# A nanobody against an Armatimonadota transcriptional regulator

The surface this nanobody covers is a mostly helical patch on a transcriptional regulator from an Armatimonadota bacterium. One stretch is rich in acidic side chains, and beside it lie leucines bordered by arginine. Nothing here rests on measurement: every structure and effect is predicted.

Target: MKLLTIIYDSGIDETMMDLVESLGVSGWTKLSDLLGSGGRGPKLNSAIFPGTNHLLLVAVPDDQVERIRLALRRLQSEFRLKPGITLLCQDVEMLP

Starting binder: QVQLVESGGGLVQPGGSLRLSCAASGSNFKIRVVGWYRQAPGEQRESVASMFRSDFTFYADSVKGRFTISRDNAKNTVALQMNSLKPEDTAVYYCHALIRVDGERRGYWGQGTQVTVSS

Computed backbone of the complex, before any changes:
Amino acid sequence: MKLLTIIYDSGIDETMMDLVESLGVSGWTKLSDLLGSGGRGPKLNSAIFPGTNHLLLVAVPDDQVERIRLALRRLQSEFRLKPGITLLCQDVEMLP
Amino acid sequence: QVQLVESGGGLVQPGGSLRLSCAASGSNFKIRVVGWYRQAPGEQRESVASMFRSDFTFYADSVKGRFTISRDNAKNTVALQMNSLKPEDTAVYYCHALIRVDGERRGYWGQGTQVTVSS
């Protein structure tokens, strides 16, 4: 089983959640309105550095990871100003 | 308030075809995501097909190449074309939609339609 961490521009949240719904994942946990800094500069939710990210945690079977990765990259490419989407993948064991 | 109603289920021989339809009715709503799920007796409900933005379609591996999801935005309907049906496709099929109504995103389920594939 894999844990996917999806960090994305909060401005695309509705579309991201629609995609996640369509992918049929069993569940997710979201951290909202996060501050950070990356290749697109700071996001500090301020007048000078506006914006935030959201973070999704999703546990999926190993054979679903590539399908989700391709879907996220396709979604990203369809916005006029290619939004930041970071996908991280870790091995995990879901305990009962 | 929104309602989803499935139709098109029935009894069919192996190798046959059926077309399921799901009609959404209500006022002041927008369909975001549509999907078909199925549940056989004693089993959990499983995703069969889904559609987001008419061009993001996803299928269960067991139905790829045989089933096609489509939607008609003018009629607020969603269809599932099922070809080359097998006995293991026997289940109650449910329409599911993520719908935005009155500024809120909510999931809605239809009542289900029985599909039986038997020789």

Residues are numbered sequentially along each chain, without an antibody numbering scheme. All edits are to the binder. Each mutant is built from the running best, initially the starting binder, and its edits are dropped unless stated otherwise.

## The CDR2 aromatics and CDR3 arginines

Q: Is the binder improved by isoleucine in place of Val33, tryptophan in place of Phe56, glutamine in place of Phe58 and tyrosine in place of Arg105?

A: It appears not; predicted binding worsens greatly, and no reliable pose emerges. Both phenylalanines lay against the target's leucines, and Arg105 paired with its Asp18. Tyrosine cannot supply that charge, though any edit could contribute.

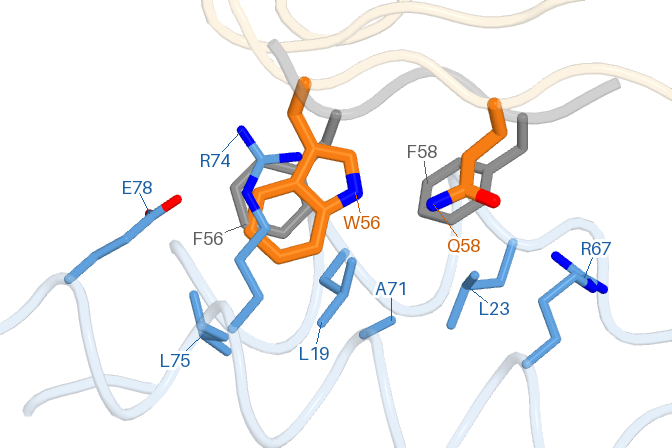
Tryptophan 56 and glutamine 58 near the target's Leu19, Leu23 and Leu75, with old side chains gray, new ones orange and target residues blue. These views use one predicted model apiece and draw its polar contacts as dashes; the text counts only contacts that most of the models share.

Q: How does binding shift, if at all, with tyrosine in place of Phe52, isoleucine in place of Phe58, aspartate in place of Leu98 and lysine in place of Arg100?

A: It is predicted to fall sharply, leaving the placement uncertain. Leu98 rested on the target's Glu21, so aspartate there may be repelled.

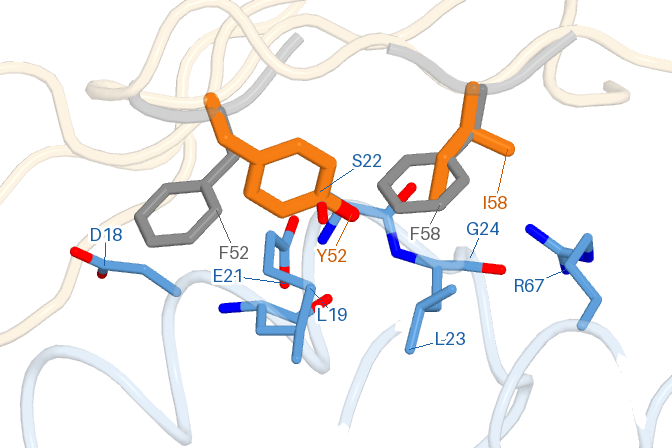
Tyrosine 52 and isoleucine 58 overlaid on the earlier pose, near the target's Asp18, Leu19 and Leu23.

Q: Is the mutant with lysine in place of Arg53 and tyrosine in place of Phe58 a poorer binder than the running best?

A: Yes, it is modelled as poorer. Lys53 does not keep arginine's salt bridge to the target's Glu78. The binder shifts, and Tyr58 meets the target's Arg74 instead of Leu19 and Leu23, perhaps because a hydroxyl suits that greasy patch poorly.

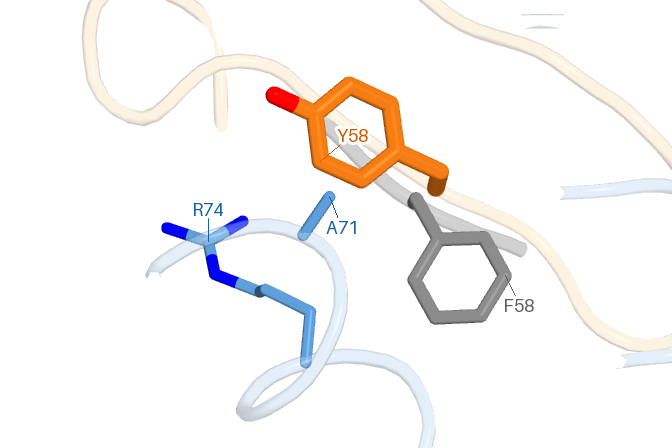
Tyrosine 58 beside the target's Ala71 and Arg74.

Q: With asparagine in place of Asp55 and lysine in place of Arg105, does the binder hold more tightly or more loosely?

A: Far more loosely, by prediction, with no dependable pose. Asp55 formed a salt bridge with the target's Arg74, which neutral asparagine cannot. Lysine keeps the charge that Arg105 offered the target's Asp18, but has fewer hydrogen-bond donors.

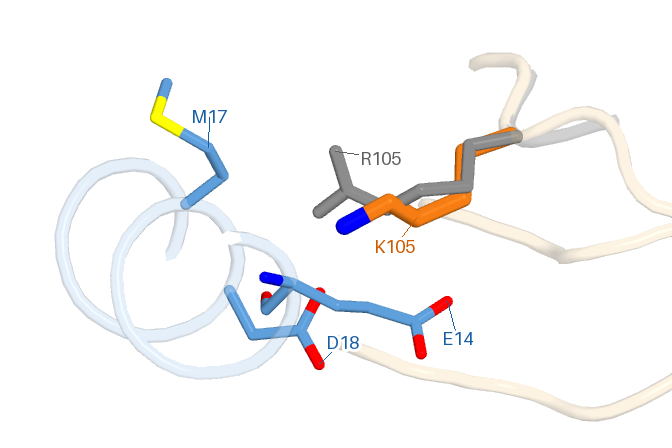
Lysine 105 overlaid on the earlier pose, near the target's Glu14, Met17 and Asp18.

Q: How is binding affected by methionine in place of both Phe56 and Phe58, valine in place of Leu98 and asparagine in place of Arg100?

A: It isn't, really, in the prediction. Both methionines reach the target's Leu75 in a shifted pose. Asn100 gives up the salt bridge to the target's Glu14, while the binder's Tyr37 gains a hydrogen bond to the target's Ser22 backbone. Gains and losses may cancel.

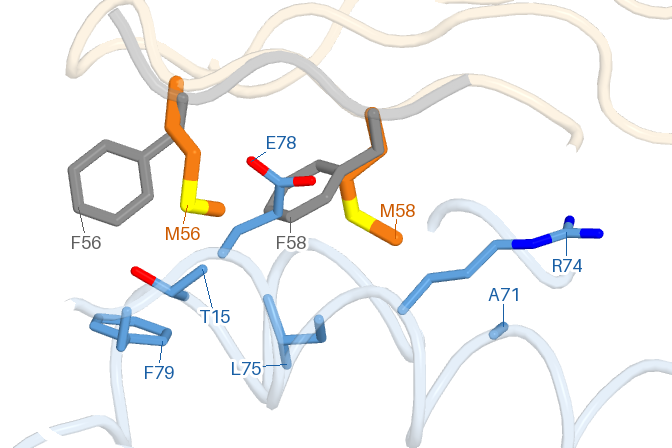
Methionines 56 and 58 near the target's Arg74, Leu75 and Glu78.

## CDR2 packing and the flanks of CDR3

Q: Is the binder improved by methionine in place of Phe56 and histidine in place of Gly107?

A: It appears so; predicted binding improves, and both edits enter the running best. Met56 keeps the ring's contacts with the target's Arg74, Leu75 and Glu78, while His107 just grazes its Glu21. The binder's Thr57 gains a backbone hydrogen bond to that arginine. Flexible methionine may let the loop settle, but neither edit is tested alone.

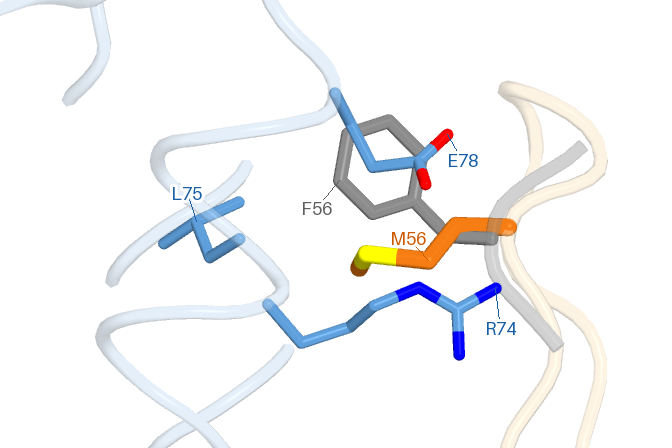
Methionine 56 against the target's Arg74, Leu75 and Glu78.

Q: How does binding shift with leucine in place of both Phe52 and Met56, isoleucine in place of Thr57 and arginine in place of Leu98?

A: The prediction shifts far downward, and no convincing pose is found. Three edits reshape the loop facing the target's Leu19 and Arg74, while the fourth puts a long, charged side chain where leucine met its Asp18 and Glu21. Their effects cannot be separated.

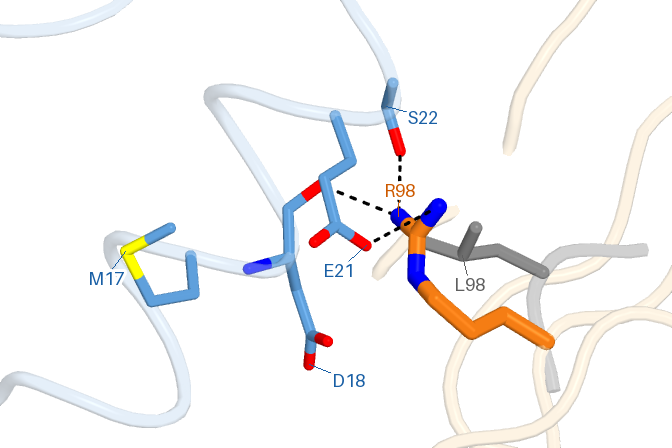
Arginine 98 near the target's Asp18, Glu21 and Ser22.

Q: Is the mutant with alanine in place of Val33, tyrosine in place of Phe52, histidine in place of Phe58 and lysine in place of Arg105 a poorer binder?

A: Yes, it is predicted to be much poorer, with its position unresolved. Both rings beside the target's Leu19 become more polar, and lysine may not reproduce arginine's reach from the target's Glu14 to Glu21.

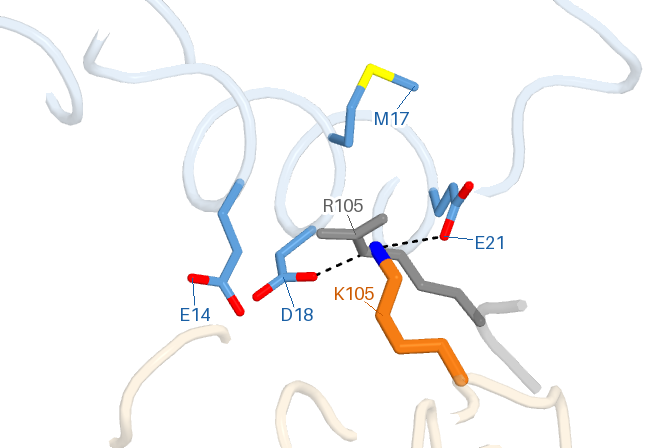
Lysine 105 near the target's Glu14, Met17, Asp18 and Glu21.

Q: Is binding tighter or looser with isoleucine in place of both Val33 and Phe52, tryptophan in place of Phe58 and glutamine in place of Arg100?

A: Much looser, as computed, without a trustworthy pose. Tryptophan may crowd the spot Phe58 held by the target's Leu19, Ala71 and Arg74, and glutamine lacks the charge that paired with its Glu14.

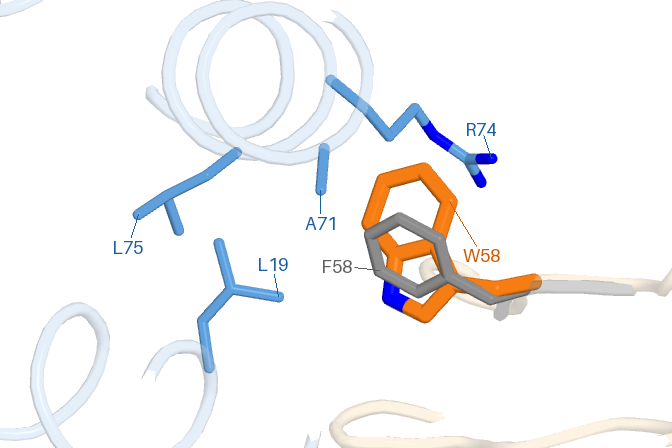
Tryptophan 58 overlaid on the earlier pose, near the target's Leu19, Ala71 and Arg74.

Q: How is binding affected by leucine in place of Phe52 and valine in place of Leu98?

A: Negatively, the prediction says. Leu52 loses touch with the target's Leu19, and Val98 with its Asp18. With Phe58 still present, the smaller side chains seem to leave packing incomplete.

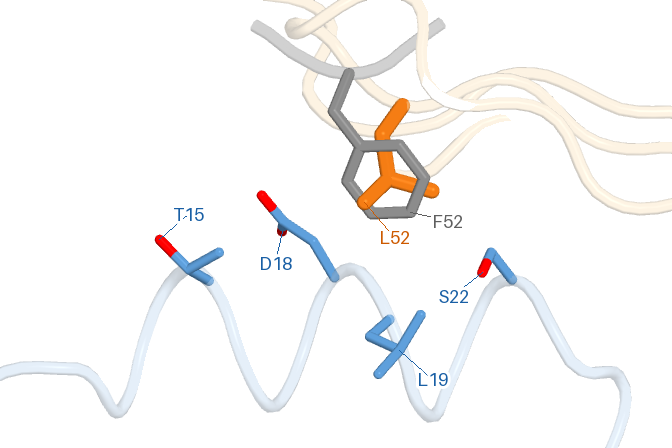
Leucine 52 near the target's Asp18 and Leu19.

## Position 32 in CDR1 and position 98 in CDR3

Q: Is the binder improved by tyrosine in place of Arg32, serine in place of Thr57, isoleucine in place of Leu98 and histidine in place of Arg100?

A: It appears not; predicted binding drops steeply. Arg32 formed salt bridges with the target's Glu14 and Asp18, whereas tyrosine only brushes Asp18. His100 hydrogen-bonds to both acids, apparently without compensating. The binder moves, and position 57 lets go of the target's Arg74.

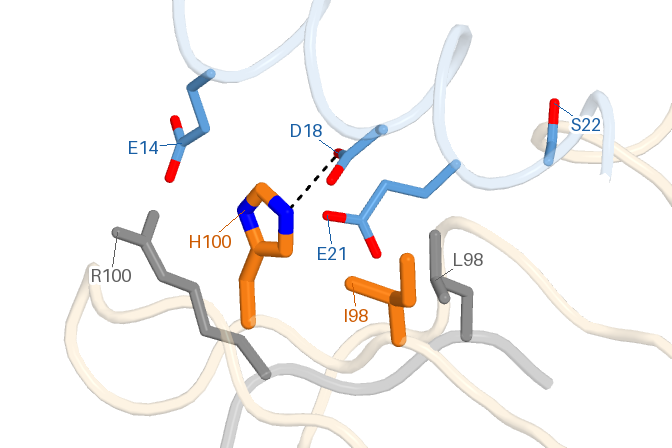
Isoleucine 98 and histidine 100 near the target's Glu14, Asp18 and Glu21.

Q: How does binding shift with valine in place of both Phe58 and Leu98?

A: It is expected to shift far downward. In the new pose, Val58 leaves the target's Leu19 for Arg74, Leu75 and Glu78, and the binder's Met56 loses the first two of those. Arg32 of the binder also parts from the target's Glu14, so the disturbance seems to span the interface.

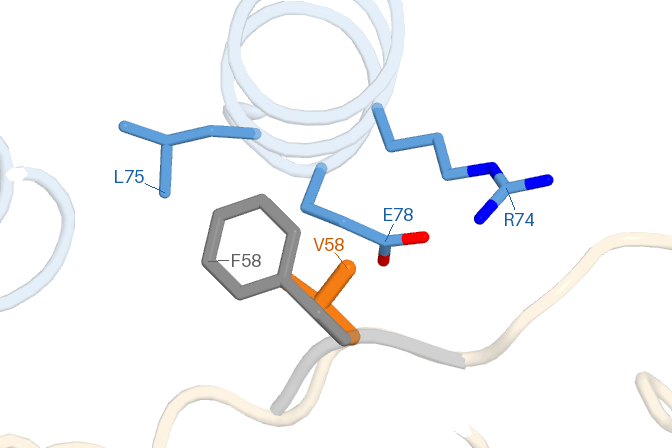
Valine 58 beside the target's Arg74, Leu75 and Glu78.

Q: Is the mutant with glutamate in place of Arg32, valine in place of Phe52, tryptophan in place of Phe58 and aspartate in place of Leu98 a poorer binder?

A: Yes, far poorer by prediction, and it cannot be placed reliably. The new acids replace residues that touched the target's Glu14, Asp18 and Glu21, making repulsion a likely contributor.

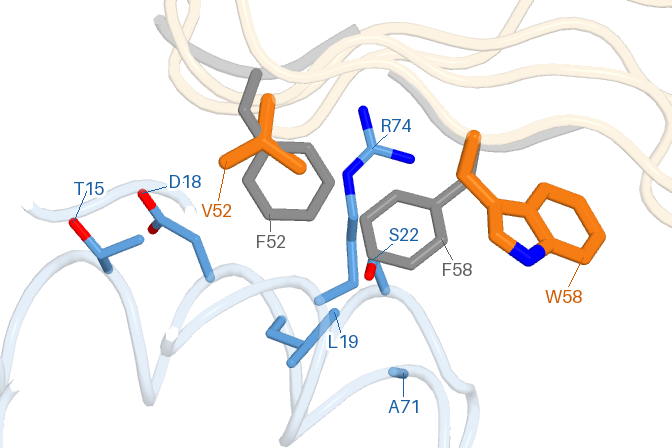
Valine 52 and tryptophan 58 overlaid on the earlier pose, near the target's Asp18, Leu19 and Arg74.

Q: Is binding tighter or looser with serine in place of Met56 and glutamine in place of Leu98?

A: It is modelled as much looser, with no settled pose. Both edits make a nonpolar contact polar, and serine is probably too short to cover the target's Leu75 as methionine did.

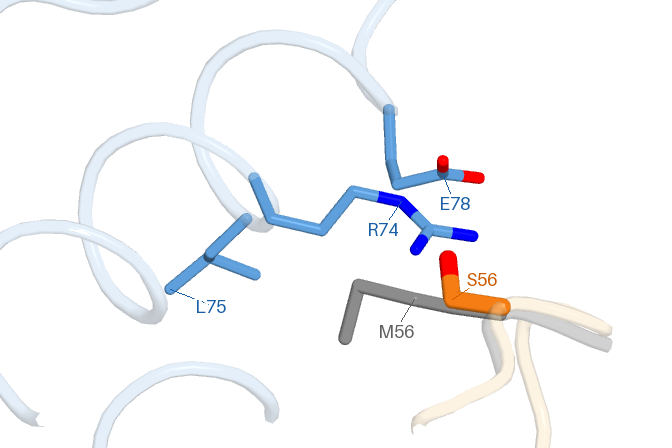
Serine 56 overlaid on the earlier pose, near the target's Arg74, Leu75 and Glu78.

Q: How is binding affected by lysine in place of Arg32, arginine in place of Thr57, phenylalanine in place of Arg105 and asparagine in place of His107?

A: Very negatively, in a prediction that yields no clear pose. Phe105 cannot form a salt bridge with the target's Asp18, and Arg57 brings like charge toward its Arg74.

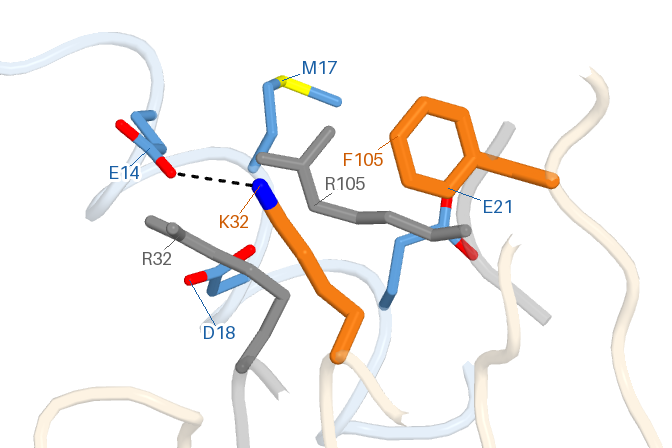
Phenylalanine 105 and lysine 32 near the target's Glu14, Asp18 and Glu21.

Q: Is the binder improved by lysine in place of Arg32, isoleucine in place of Phe58, arginine in place of Leu98 and leucine in place of Arg105?

A: It appears not; predicted binding is far worse. In a shifted pose, Lys32 keeps its predecessor's salt bridges, Arg98 pairs with the target's Asp18, and Ile58 meets its Leu19 and Leu23. Leu105, however, touches only the target's Glu14, and losing arginine's wider network may outweigh the rest.

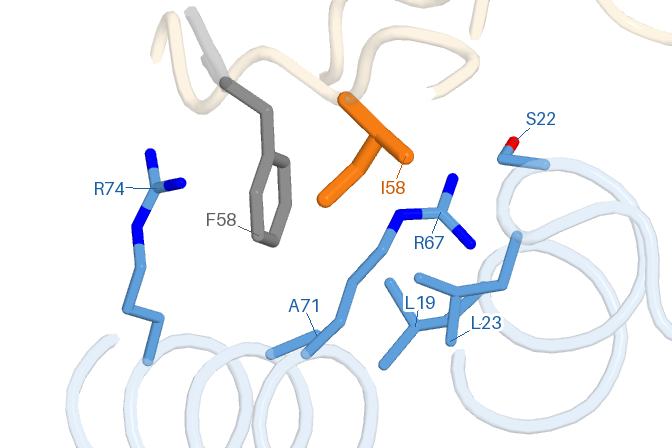
Isoleucine 58 near the target's Leu19, Ser22 and Leu23.

## CDR2 along the target's helices

Q: How does binding shift with methionine in place of Val34, leucine in place of Phe52, and valine in place of both Phe58 and Leu98?

A: Predicted binding shifts upward, and all four edits join the running best. The binder repositions: Leu52 holds the target's Asp18 and Leu19, while both valines touch only lightly. Framework residues Tyr37 and Ser47 gain contacts with the target's Gly24 and Ser22 backbone, respectively.

Val98 fared badly paired with just Leu52 or Val58, so shrinking both rings together may permit the new fit. Met34 makes no lasting target contact, and its role is unexplained.

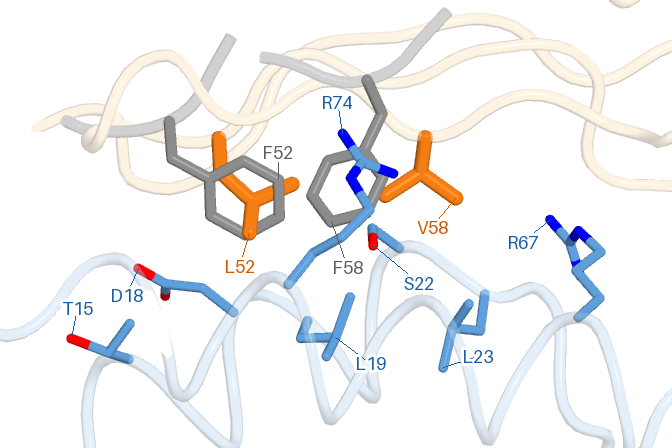
Leucine 52 and valine 58 near the target's Asp18, Leu19, Ser22 and Leu23.

Q: Is the mutant with aspartate in place of Ser50 and phenylalanine in place of Thr57 a poorer binder?

A: Yes, it is computed to be much poorer. Asp50 loses serine's hydrogen bond to the target's Ser22 backbone, plausibly because a carboxylate cannot donate one. Phe57 keeps the backbone bond to the target's Arg74, but the binder's Tyr59 loses its bond to the target's Arg67.

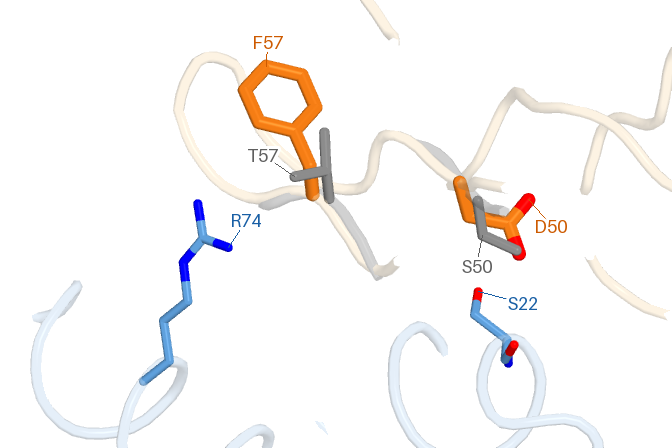
Aspartate 50 and phenylalanine 57 beside the target's Ser22 and Arg74.

Q: Is binding tighter or looser with tryptophan in place of Thr57 and lysine in place of Arg105?

A: Far looser, according to the prediction. Trp57 leans on the target's Arg74 but loses the backbone hydrogen bond. Lys105 still pairs with the target's Asp18 and Glu21, yet releases Glu14 and Met17, suggesting that charge alone does not replace arginine.

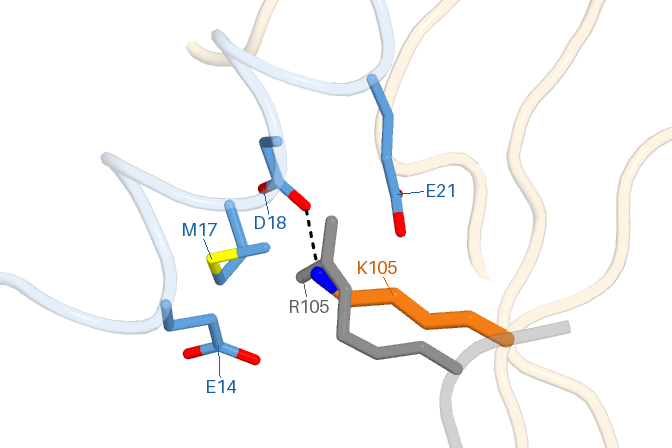
Lysine 105 near the target's Glu14, Met17, Asp18 and Glu21.

## What the target wants

The best design overall carries Met34, Leu52, Met56, Val58, Val98 and His107. It is predicted to bind far better than the starting binder, with a confidently modelled interface.

Final binder: QVQLVESGGGLVQPGGSLRLSCAASGSNFKIRVMGWYRQAPGEQRESVASMLRSDMTVYADSVKGRFTISRDNAKNTVALQMNSLKPEDTAVYYCHAVIRVDGERRHYWGQGTQVTVSS

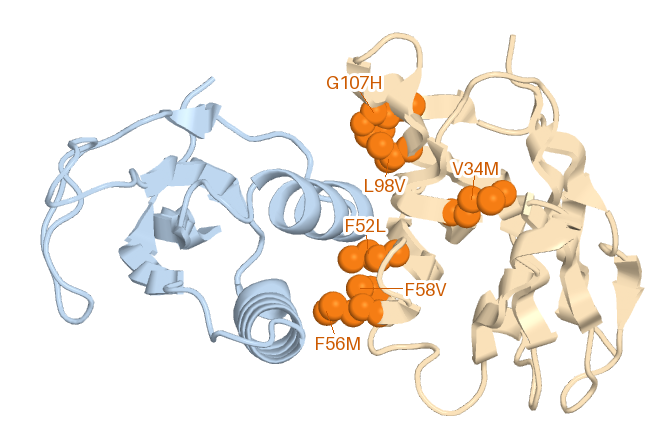
The final complex, with the target pale blue, the binder pale orange and side chains that differ from the start as orange spheres.

The predictions favor positive charge against the target's Glu14, Asp18 and Glu21, supplied by the binder's Arg32, Arg100 and Arg105, with His107 hydrogen-bonding alongside. Every mutant replacing Arg32 or Arg105 fares far worse, though always with other edits present.

Against the target's Leu19, Ala71 and Leu75, they favor medium-sized nonpolar side chains, the binder's Leu52 and Met56. Small valines at 58 and 98 suit this combination but not every setting. The binder's Ser47 and Ser50 hydrogen-bond to the target's Ser22 backbone, while the backbones of its Thr57 and Tyr59 hold the target's Arg74 and Arg67.

On the evidence of combined edits, the predictions advise against acids at binder positions 32, 50 and 98, bulky side chains at 57, tryptophan or polar groups at 58, and even lysine at 105.